# A nanobody against a Lactobacillales antitoxin

The target is the antitoxin component of a toxin-antitoxin system from Lactobacillales, or possibly one domain of it.

Target sequence: MVNFKEELMELLVDLLGILSEHKQRHNVNYFIETLKNMIAIIQNIENLEIPNECIEQLRKMYKSMFFPRDGLSDFYILDSDATYMTKCNTQFSSLLNRIDALLEE

Starting nanobody, numbered sequentially rather than by an antibody scheme: EVQLVESGGGLVQPGGSLRLSCAASGVTFSNSIMGWFRQAPGKGREFVATHHLLRGGSRTNYADSVKGRFTISRDNAGNSVYLQMNSLRAEDTAVYYCLFVQKAGPGSYDWNPYWGQGTQVTVSS

The two are predicted to dock like this:
């Protein structure tokens, strides 16, 4: 069983990766920097568990990326290959859902 | 249920123009993407152009190969998208598919894509 800290770190790293690969015509700088900061917070936690205060901080940082106009939920990956595009967007949505679920626990 | 009706394809000489239309029914207008992909014989489906309708604005995107020649537009009153294709070339010959993408529901992170049946564009002298 992957623990909470390891699972959250893996999901954040994966989300950072997919955003970095698919910058396209979107301004993703805020998302990338916010994700890097979240990862750094988790990396600096020495315990196996994430303190409740840190979880609250991470939750606020995550939610800050979903602003009303052109926030993270409006990000749609475009690719010249339609099949690959569908795969990427399915993976992206899954990452968003899974991170949200972990941080709301 | 979402239904897409494409029209406007045909045979045209190099340098000519065509205008494609796609009408979506059974949908809501806000925060959705409409656009066009194309498939030439023996190739996969490739991106052409999209129009993303956002709250308070919109964003368009074009494949590099069509920039400056193709223009995507969208009907404010309805769920229709248009592709004006100018300066057509033989390599533009393909079946053009309408794409409609909308959120799966309020507050959802998931997108539901829908594809049209396709309309043939043939550029030949």
């Amino acid at each position: 069983m992957v623990n909470f800290k390891e699972e959250l770190m893996e999901l954040l790293v994966d989300l950072l990766g997919i955003l970095s690969e698919h910058k396209q015509r979107h301004n993703v700088n805020y998302f990338i920097e916010t994700l890097k900061n979240m990862i750094a917070i988790i990396q600096n936690i020495e315990n196996l568990e994430i303190p409740n205060e840190c979880i609250e901080q991470l939750r606020k940082m995550y939610k800050s990326m979903f602003f009303p106009r052109d926030g993270l939920s409006d990000f749609y990956i475009l690719d010249s290959d339609a099949t690959y595009m569908t795969k990427c967007n399915t993976q992206f949505s899954s990452l968003l859902n899974r991170i949200d679920a972990l941080l709301e626990e | 249920e979402v239904q897409l009706v494409e029209s406007g394809g045909g045979l045209v000489q190099p340098g000519g123009s065509l205008r494609l239309s796609c009408a979506a029914s059974g949908v809501t207008f806000s925060n959705s993407i409409m656009g066009w992909f194309r498939q030439a014989p023996g190739k996969g489906r490739e991106f052409v152009a999209t129009h993303h309708l956002l709250r308070g604005g919109s964003r368009t995107n074009y494949a590099d190969s069509v920039k400056g020649r193709f223009t995507i537009s969208r009907d404010n009153a309805g769920n229709s998208v248009y592709l004006q294709m100018n300066s057509l070339r033989a390599e533009d010959t393909a079946v053009y598919y309408c794409l409609f993408v909308q959120k799966a529901g309020p507050g959802s992170y998931d997108w539901n894509p829908y594809w049209g049946q396709g309309t043939q564009v043939t550029v030949s002298s």

Every structure and effect described here comes from comparing computed models, not from measurement.

## CDR3 and the target helix around N97

What does G57A/Y109S do to the starting design?

Prediction: Affinity decreases sharply, and the binder finds no reliable placement. CDR2's G57 only grazed target R69, whereas CDR3's Y109 lay against target F66, L96, N97 and D100 and hydrogen-bonded to D100. Losing that ring is the likelier cause.

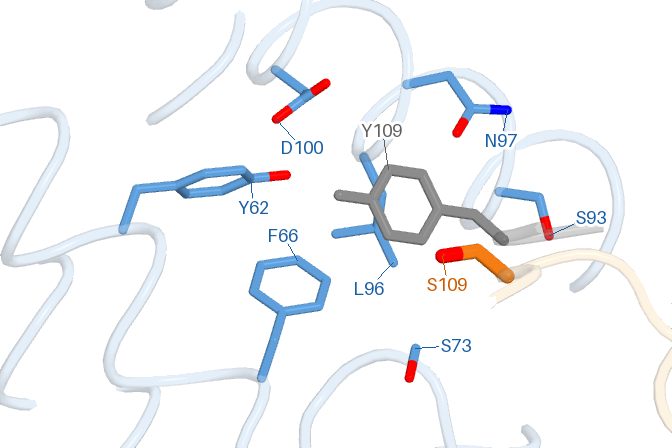
Y109S near target F66, L96, N97 and D100, with the old side chain gray, the new one orange and target residues blue. These views use one predicted model apiece and draw its polar contacts as dashes; the description keeps to bonds found in a majority of the models.

How does Y109N/D110E compare with the starting design?

Prediction: Binding is about the same, so neither substitution is kept. N109 gives up target F66 and D100 but still meets L96 and hydrogen-bonds to S73 and N97. E110 loses the bond that D110 made to target N97. The amide's new bonds may compensate for the missing ring.

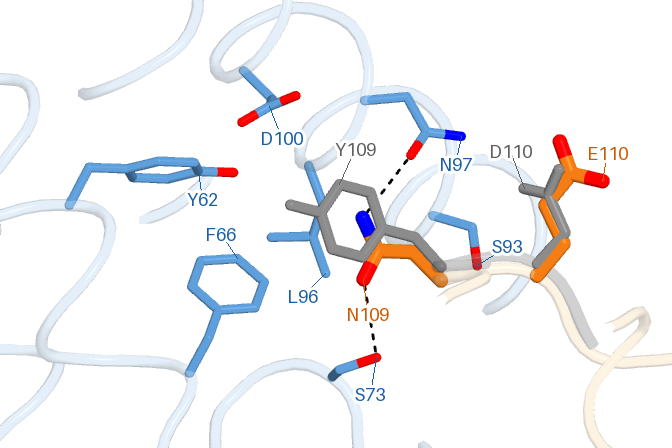
Y109N/D110E near target S73, S93, L96 and N97.

What follows from G105S/D110E in CDR3?

Prediction: Affinity increases, making this the best design so far. Position 105 has no lasting target contact as either residue. E110 preserves the hydrogen bond to target N97, while binder Y109 gains contact with target S73 and S93. The loop may sit better, though neither substitution can be credited alone.

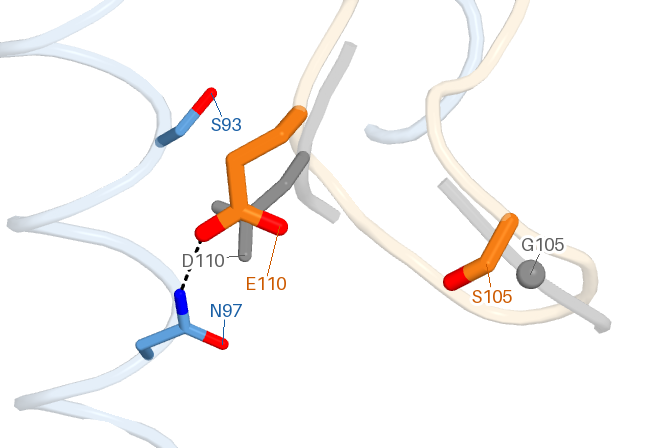
G105S/D110E with target S93 and N97.

## Around target Y76

What is the effect of K103S/P113Y in CDR3?

Prediction: A large loss is expected, with no dependable model of the complex. K103 hydrogen-bonded to the backbone of target S73, and P113 just brushed target Y76. Serine may be too short for that bond, or tyrosine too bulky at 113.

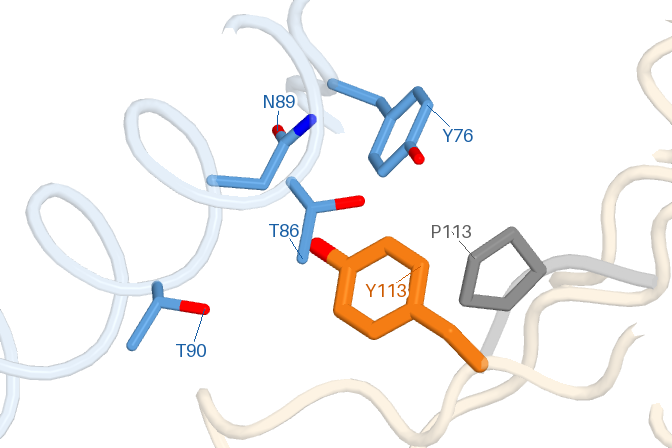
P113Y near target Y76 and T86.

How does G57A/P113E fare?

Prediction: Binding is stronger, and both substitutions join the best design so far. Unlike proline, E113 rests against target Y76 and T86 and hydrogen-bonds to both, a natural pairing of carboxylate and hydroxyls. A57 makes no stable contact here, so E113 probably supplies the gain, despite lost hydrogen bonds to target R69, D74 and D100.

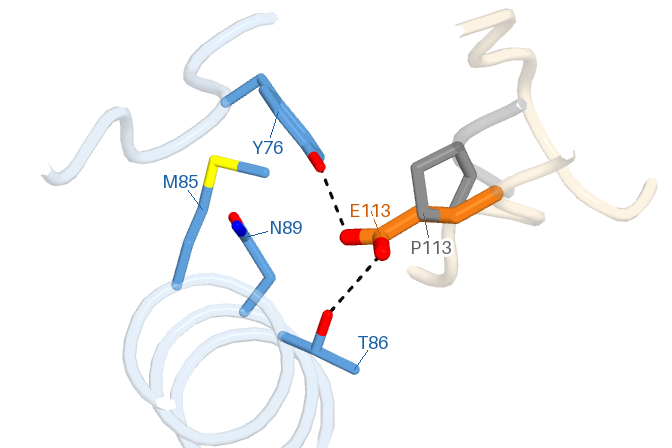
P113E near target Y76, M85 and T86.

What happens with I33K/L99M?

Prediction: Affinity falls steeply, and no convincing complex forms. CDR1's I33 lay against target Y76, while CDR3's L99 skimmed target M85. Replacing a nonpolar contact with a charge may be costly, although methionine could contribute too.

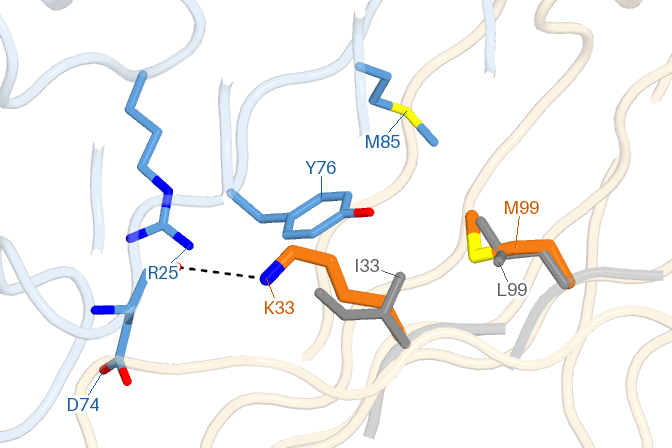
I33K/L99M near target Y76 and M85.

## CDR2 and CDR3 along the target's long loop

What does R59H/Y109S change?

Prediction: Binding is much weaker, and the nanobody shifts on the target. CDR2's R59 formed a salt bridge with target D70, whereas H59 has no persistent contact. S109 retains target L96 and a backbone bond to S93 but loses F66, S73 and N97. Both losses plausibly matter.

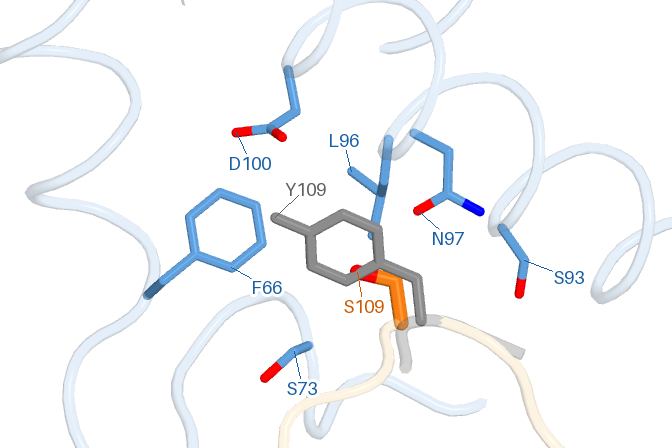
Y109S near target F66, S73, S93, L96 and N97.

How does the interface respond to V101Y/Y109L in CDR3?

Prediction: The pair is expected to hurt badly, leaving the binding mode uncertain. Tyrosine may crowd target Y76, where the compact V101 fitted. Leucine at 109 lacks the flat ring that spanned target F66 to N97 and has no polar group to compensate.

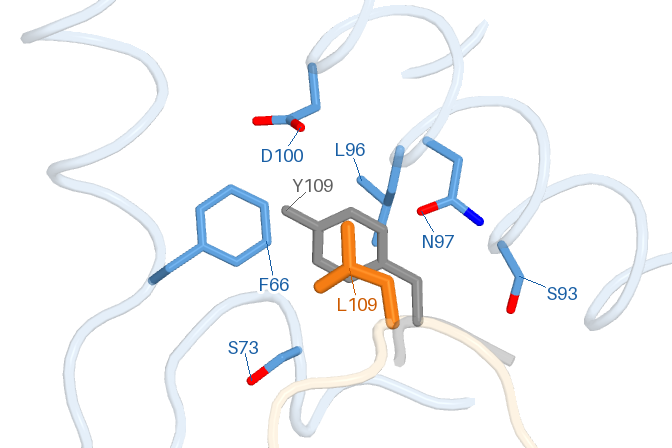
Y109L near target F66, L96 and N97.

What comes of L54I/Q102R?

Prediction: Affinity increases, and the best design so far takes on both substitutions. CDR2's L54 hardly reached target D74, but I54 nestles against R69 and D74, perhaps because its branching fits better. CDR3 position 102 makes no regular contact before or after, though an indirect effect is possible. Binder Y109 also regains its hydrogen bond to target D100.

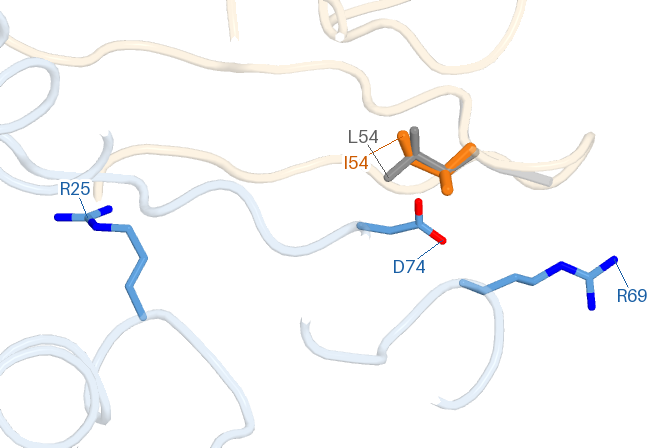
L54I near target R69 and D74.

What do the charge-preserving substitutions K103R/E110D do?

Prediction: They bring a large loss. R103 still bonds to the backbone of target S73, and D110 to target N97. However, the shorter D110 no longer rests on target S93, and binder Y109 loses contact with S73 and S93. This suggests that side-chain length matters, but such modest changes do not fully explain the drop.

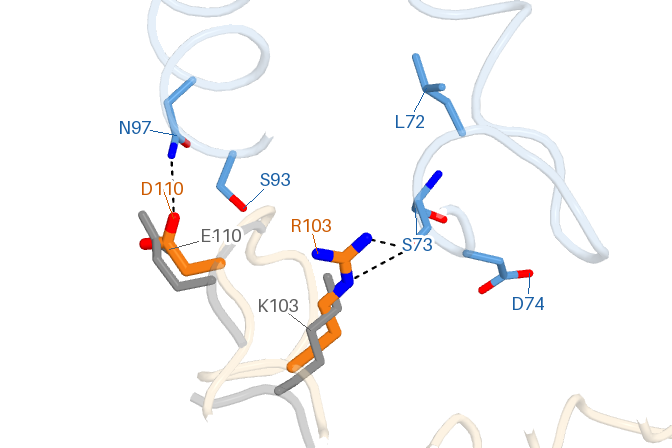
K103R/E110D near target S73, S93 and N97.

Where does L99G/Y109I leave the design?

Prediction: Binding is far weaker, with the nanobody repositioned. G99 loses a marginal contact with target M85 and may loosen the base of CDR3. I109 touches target S73, S93 and L96 but misses F66 and cannot reproduce tyrosine's hydrogen bond to D100.

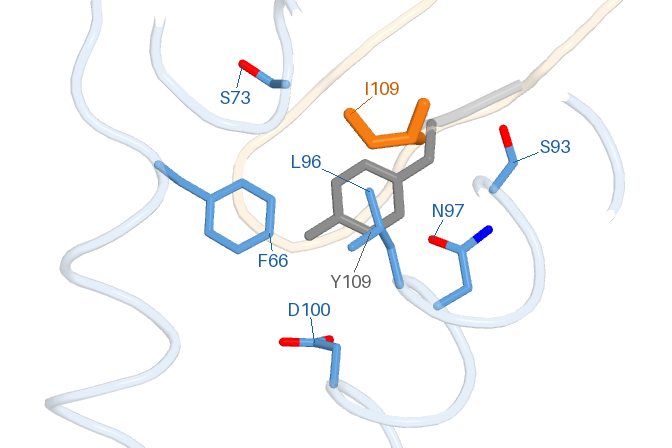
Y109I near target F66, S93, L96 and D100.

## Charged and aromatic contacts

What is the result of E110R/E113K?

Prediction: Affinity decreases greatly, and the complex cannot be modelled with confidence. E110 hydrogen-bonded to target N97, and E113 to target Y76 and T86. Both glutamates accept hydrogen bonds, so longer, positively charged donors probably fit these sites poorly.

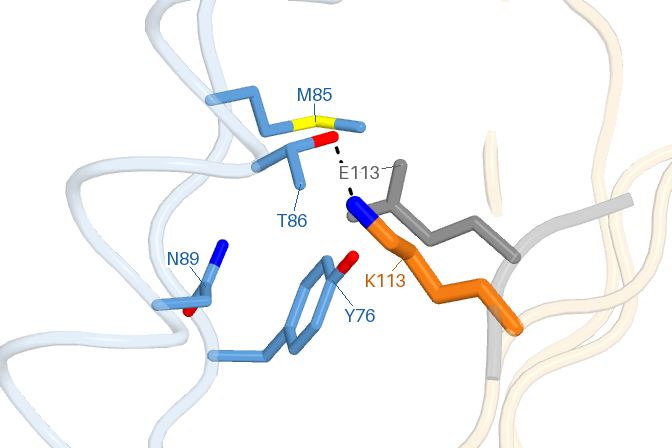
E113K near target Y76 and T86.

How does R55G/E113P compare with the best design so far?

Prediction: A large loss is expected. CDR2's R55 lay along target P68 and R69 and formed a salt bridge with D74, whereas glycine merely grazes R69. Restoring P113 removes the hydrogen bonds to target Y76 and T86. The cost may be shared between the two sites.

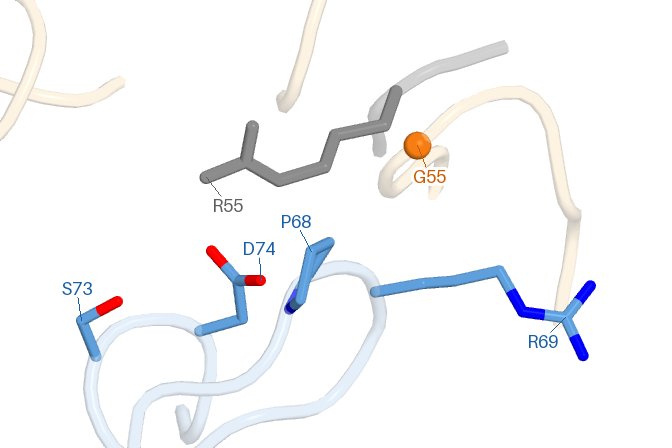
R55G near target P68, R69 and D74.

What does I54L/W111R do?

Prediction: Binding weakens markedly. L54 keeps target D74 but loses R69. CDR3's W111 covered target D74, F75 and Y76 and bonded to the F75 backbone, while arginine retains only Y76 and bonds to the S73 backbone instead. Since earlier leading designs carried L54, losing the broad indole ring probably matters more.

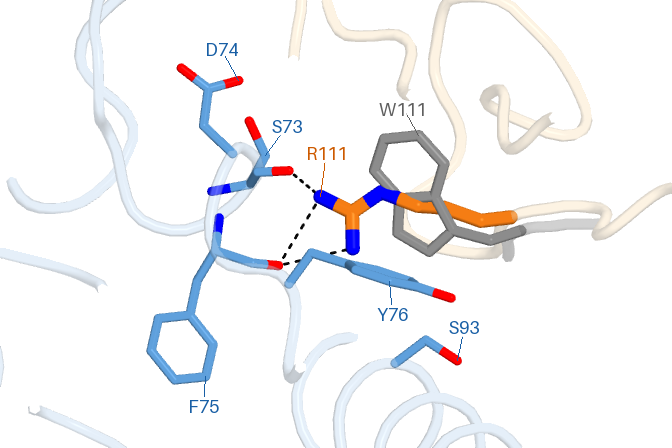
W111R near target S73, D74, F75 and Y76.

What is the outcome of L99V/Y109T?

Prediction: Affinity drops sharply, and no trustworthy binding mode emerges. L99 was only lightly engaged with target M85. Threonine at 109 is probably too short to span target F66 to D100, although valine's effect cannot be separated from it.

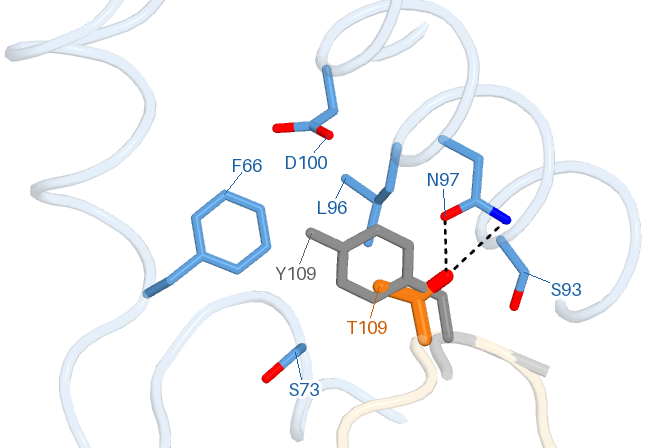
Y109T near target F66, L96, N97 and D100.

How does the design respond to R55Y/S108P?

Prediction: These substitutions are expected to hurt considerably. Y55 contacts target R69 but loses P68 and, being neutral, the salt bridge to D74. CDR3 position 108 brushes target S73 as either residue. The missing charge is a plausible cause, though proline may also constrain the loop.

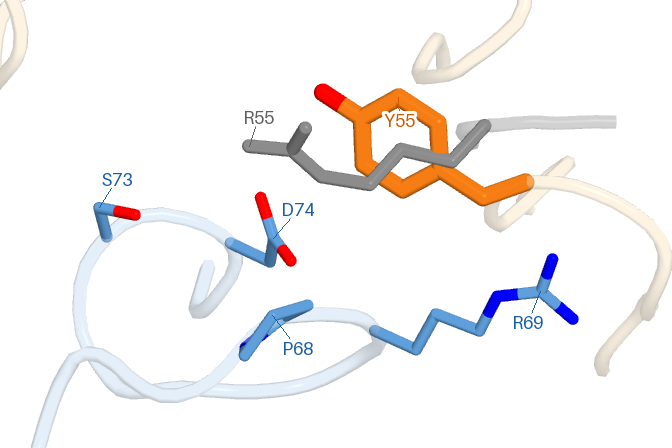
R55Y near target P68, R69 and D74.

What happens with Y109H/W111R?

Prediction: Binding is much weaker. The smaller ring of H109 keeps target F66, L96 and N97 but no longer reaches D100. R111 bonds to the backbone of target S73 and loses tryptophan's contact with D74, F75 and Y76. Both designs carrying W111R suffer, which suggests that a polar bond cannot replace this ring.

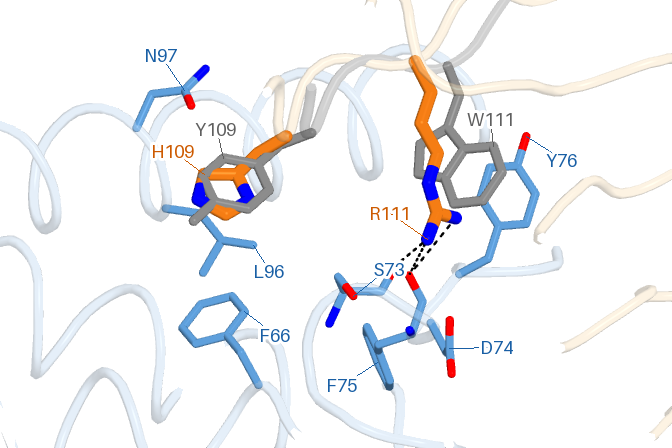
Y109H/W111R near target F66, D74, F75, Y76 and L96.

## The whole interface

The best design overall carries L54I/G57A/Q102R/G105S/D110E/P113E. Its interface is modelled with confidence, and its predicted binding is far stronger than that of the starting nanobody.

Sequence: EVQLVESGGGLVQPGGSLRLSCAASGVTFSNSIMGWFRQAPGKGREFVATHHLIRGASRTNYADSVKGRFTISRDNAGNSVYLQMNSLRAEDTAVYYCLFVRKASPGSYEWNEYWGQGTQVTVSS

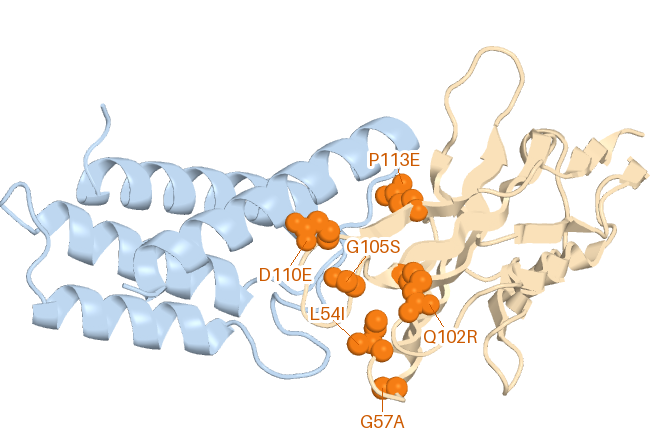
The whole final complex, with the target pale blue, the binder pale orange and side chains that differ from the start shown as orange spheres.

## What this target wants

Because substitutions came in pairs, preferences at single positions are inferences. The predictions favor large aromatics in CDR3: Y109 across target F66, S93, L96, N97 and D100, and W111 over target D74 to Y76. Asparagine, with its new hydrogen bonds, is the only replacement at 109 seen without a large predicted loss.

They also favor glutamate at binder 110 for target S93 and N97, glutamate at 113 for target Y76 and T86, and K103 for the target S73 backbone. In CDR2, R55 and R59 pair with target D74 and D70, and I54 fits against target R69 and D74. Nonpolar I33 and V101 flank target Y76. Framework residues F37, R45, F47 and W115, never varied here, meet the target around S80 to M85.

The predictions argue against removing the CDR2 arginines, reversing the glutamate charges, introducing charge at 33 or 111, or putting a small or aliphatic residue at 109. Every design that alters binder L99 also shows a large predicted loss, so it is safest retained despite its slight contact.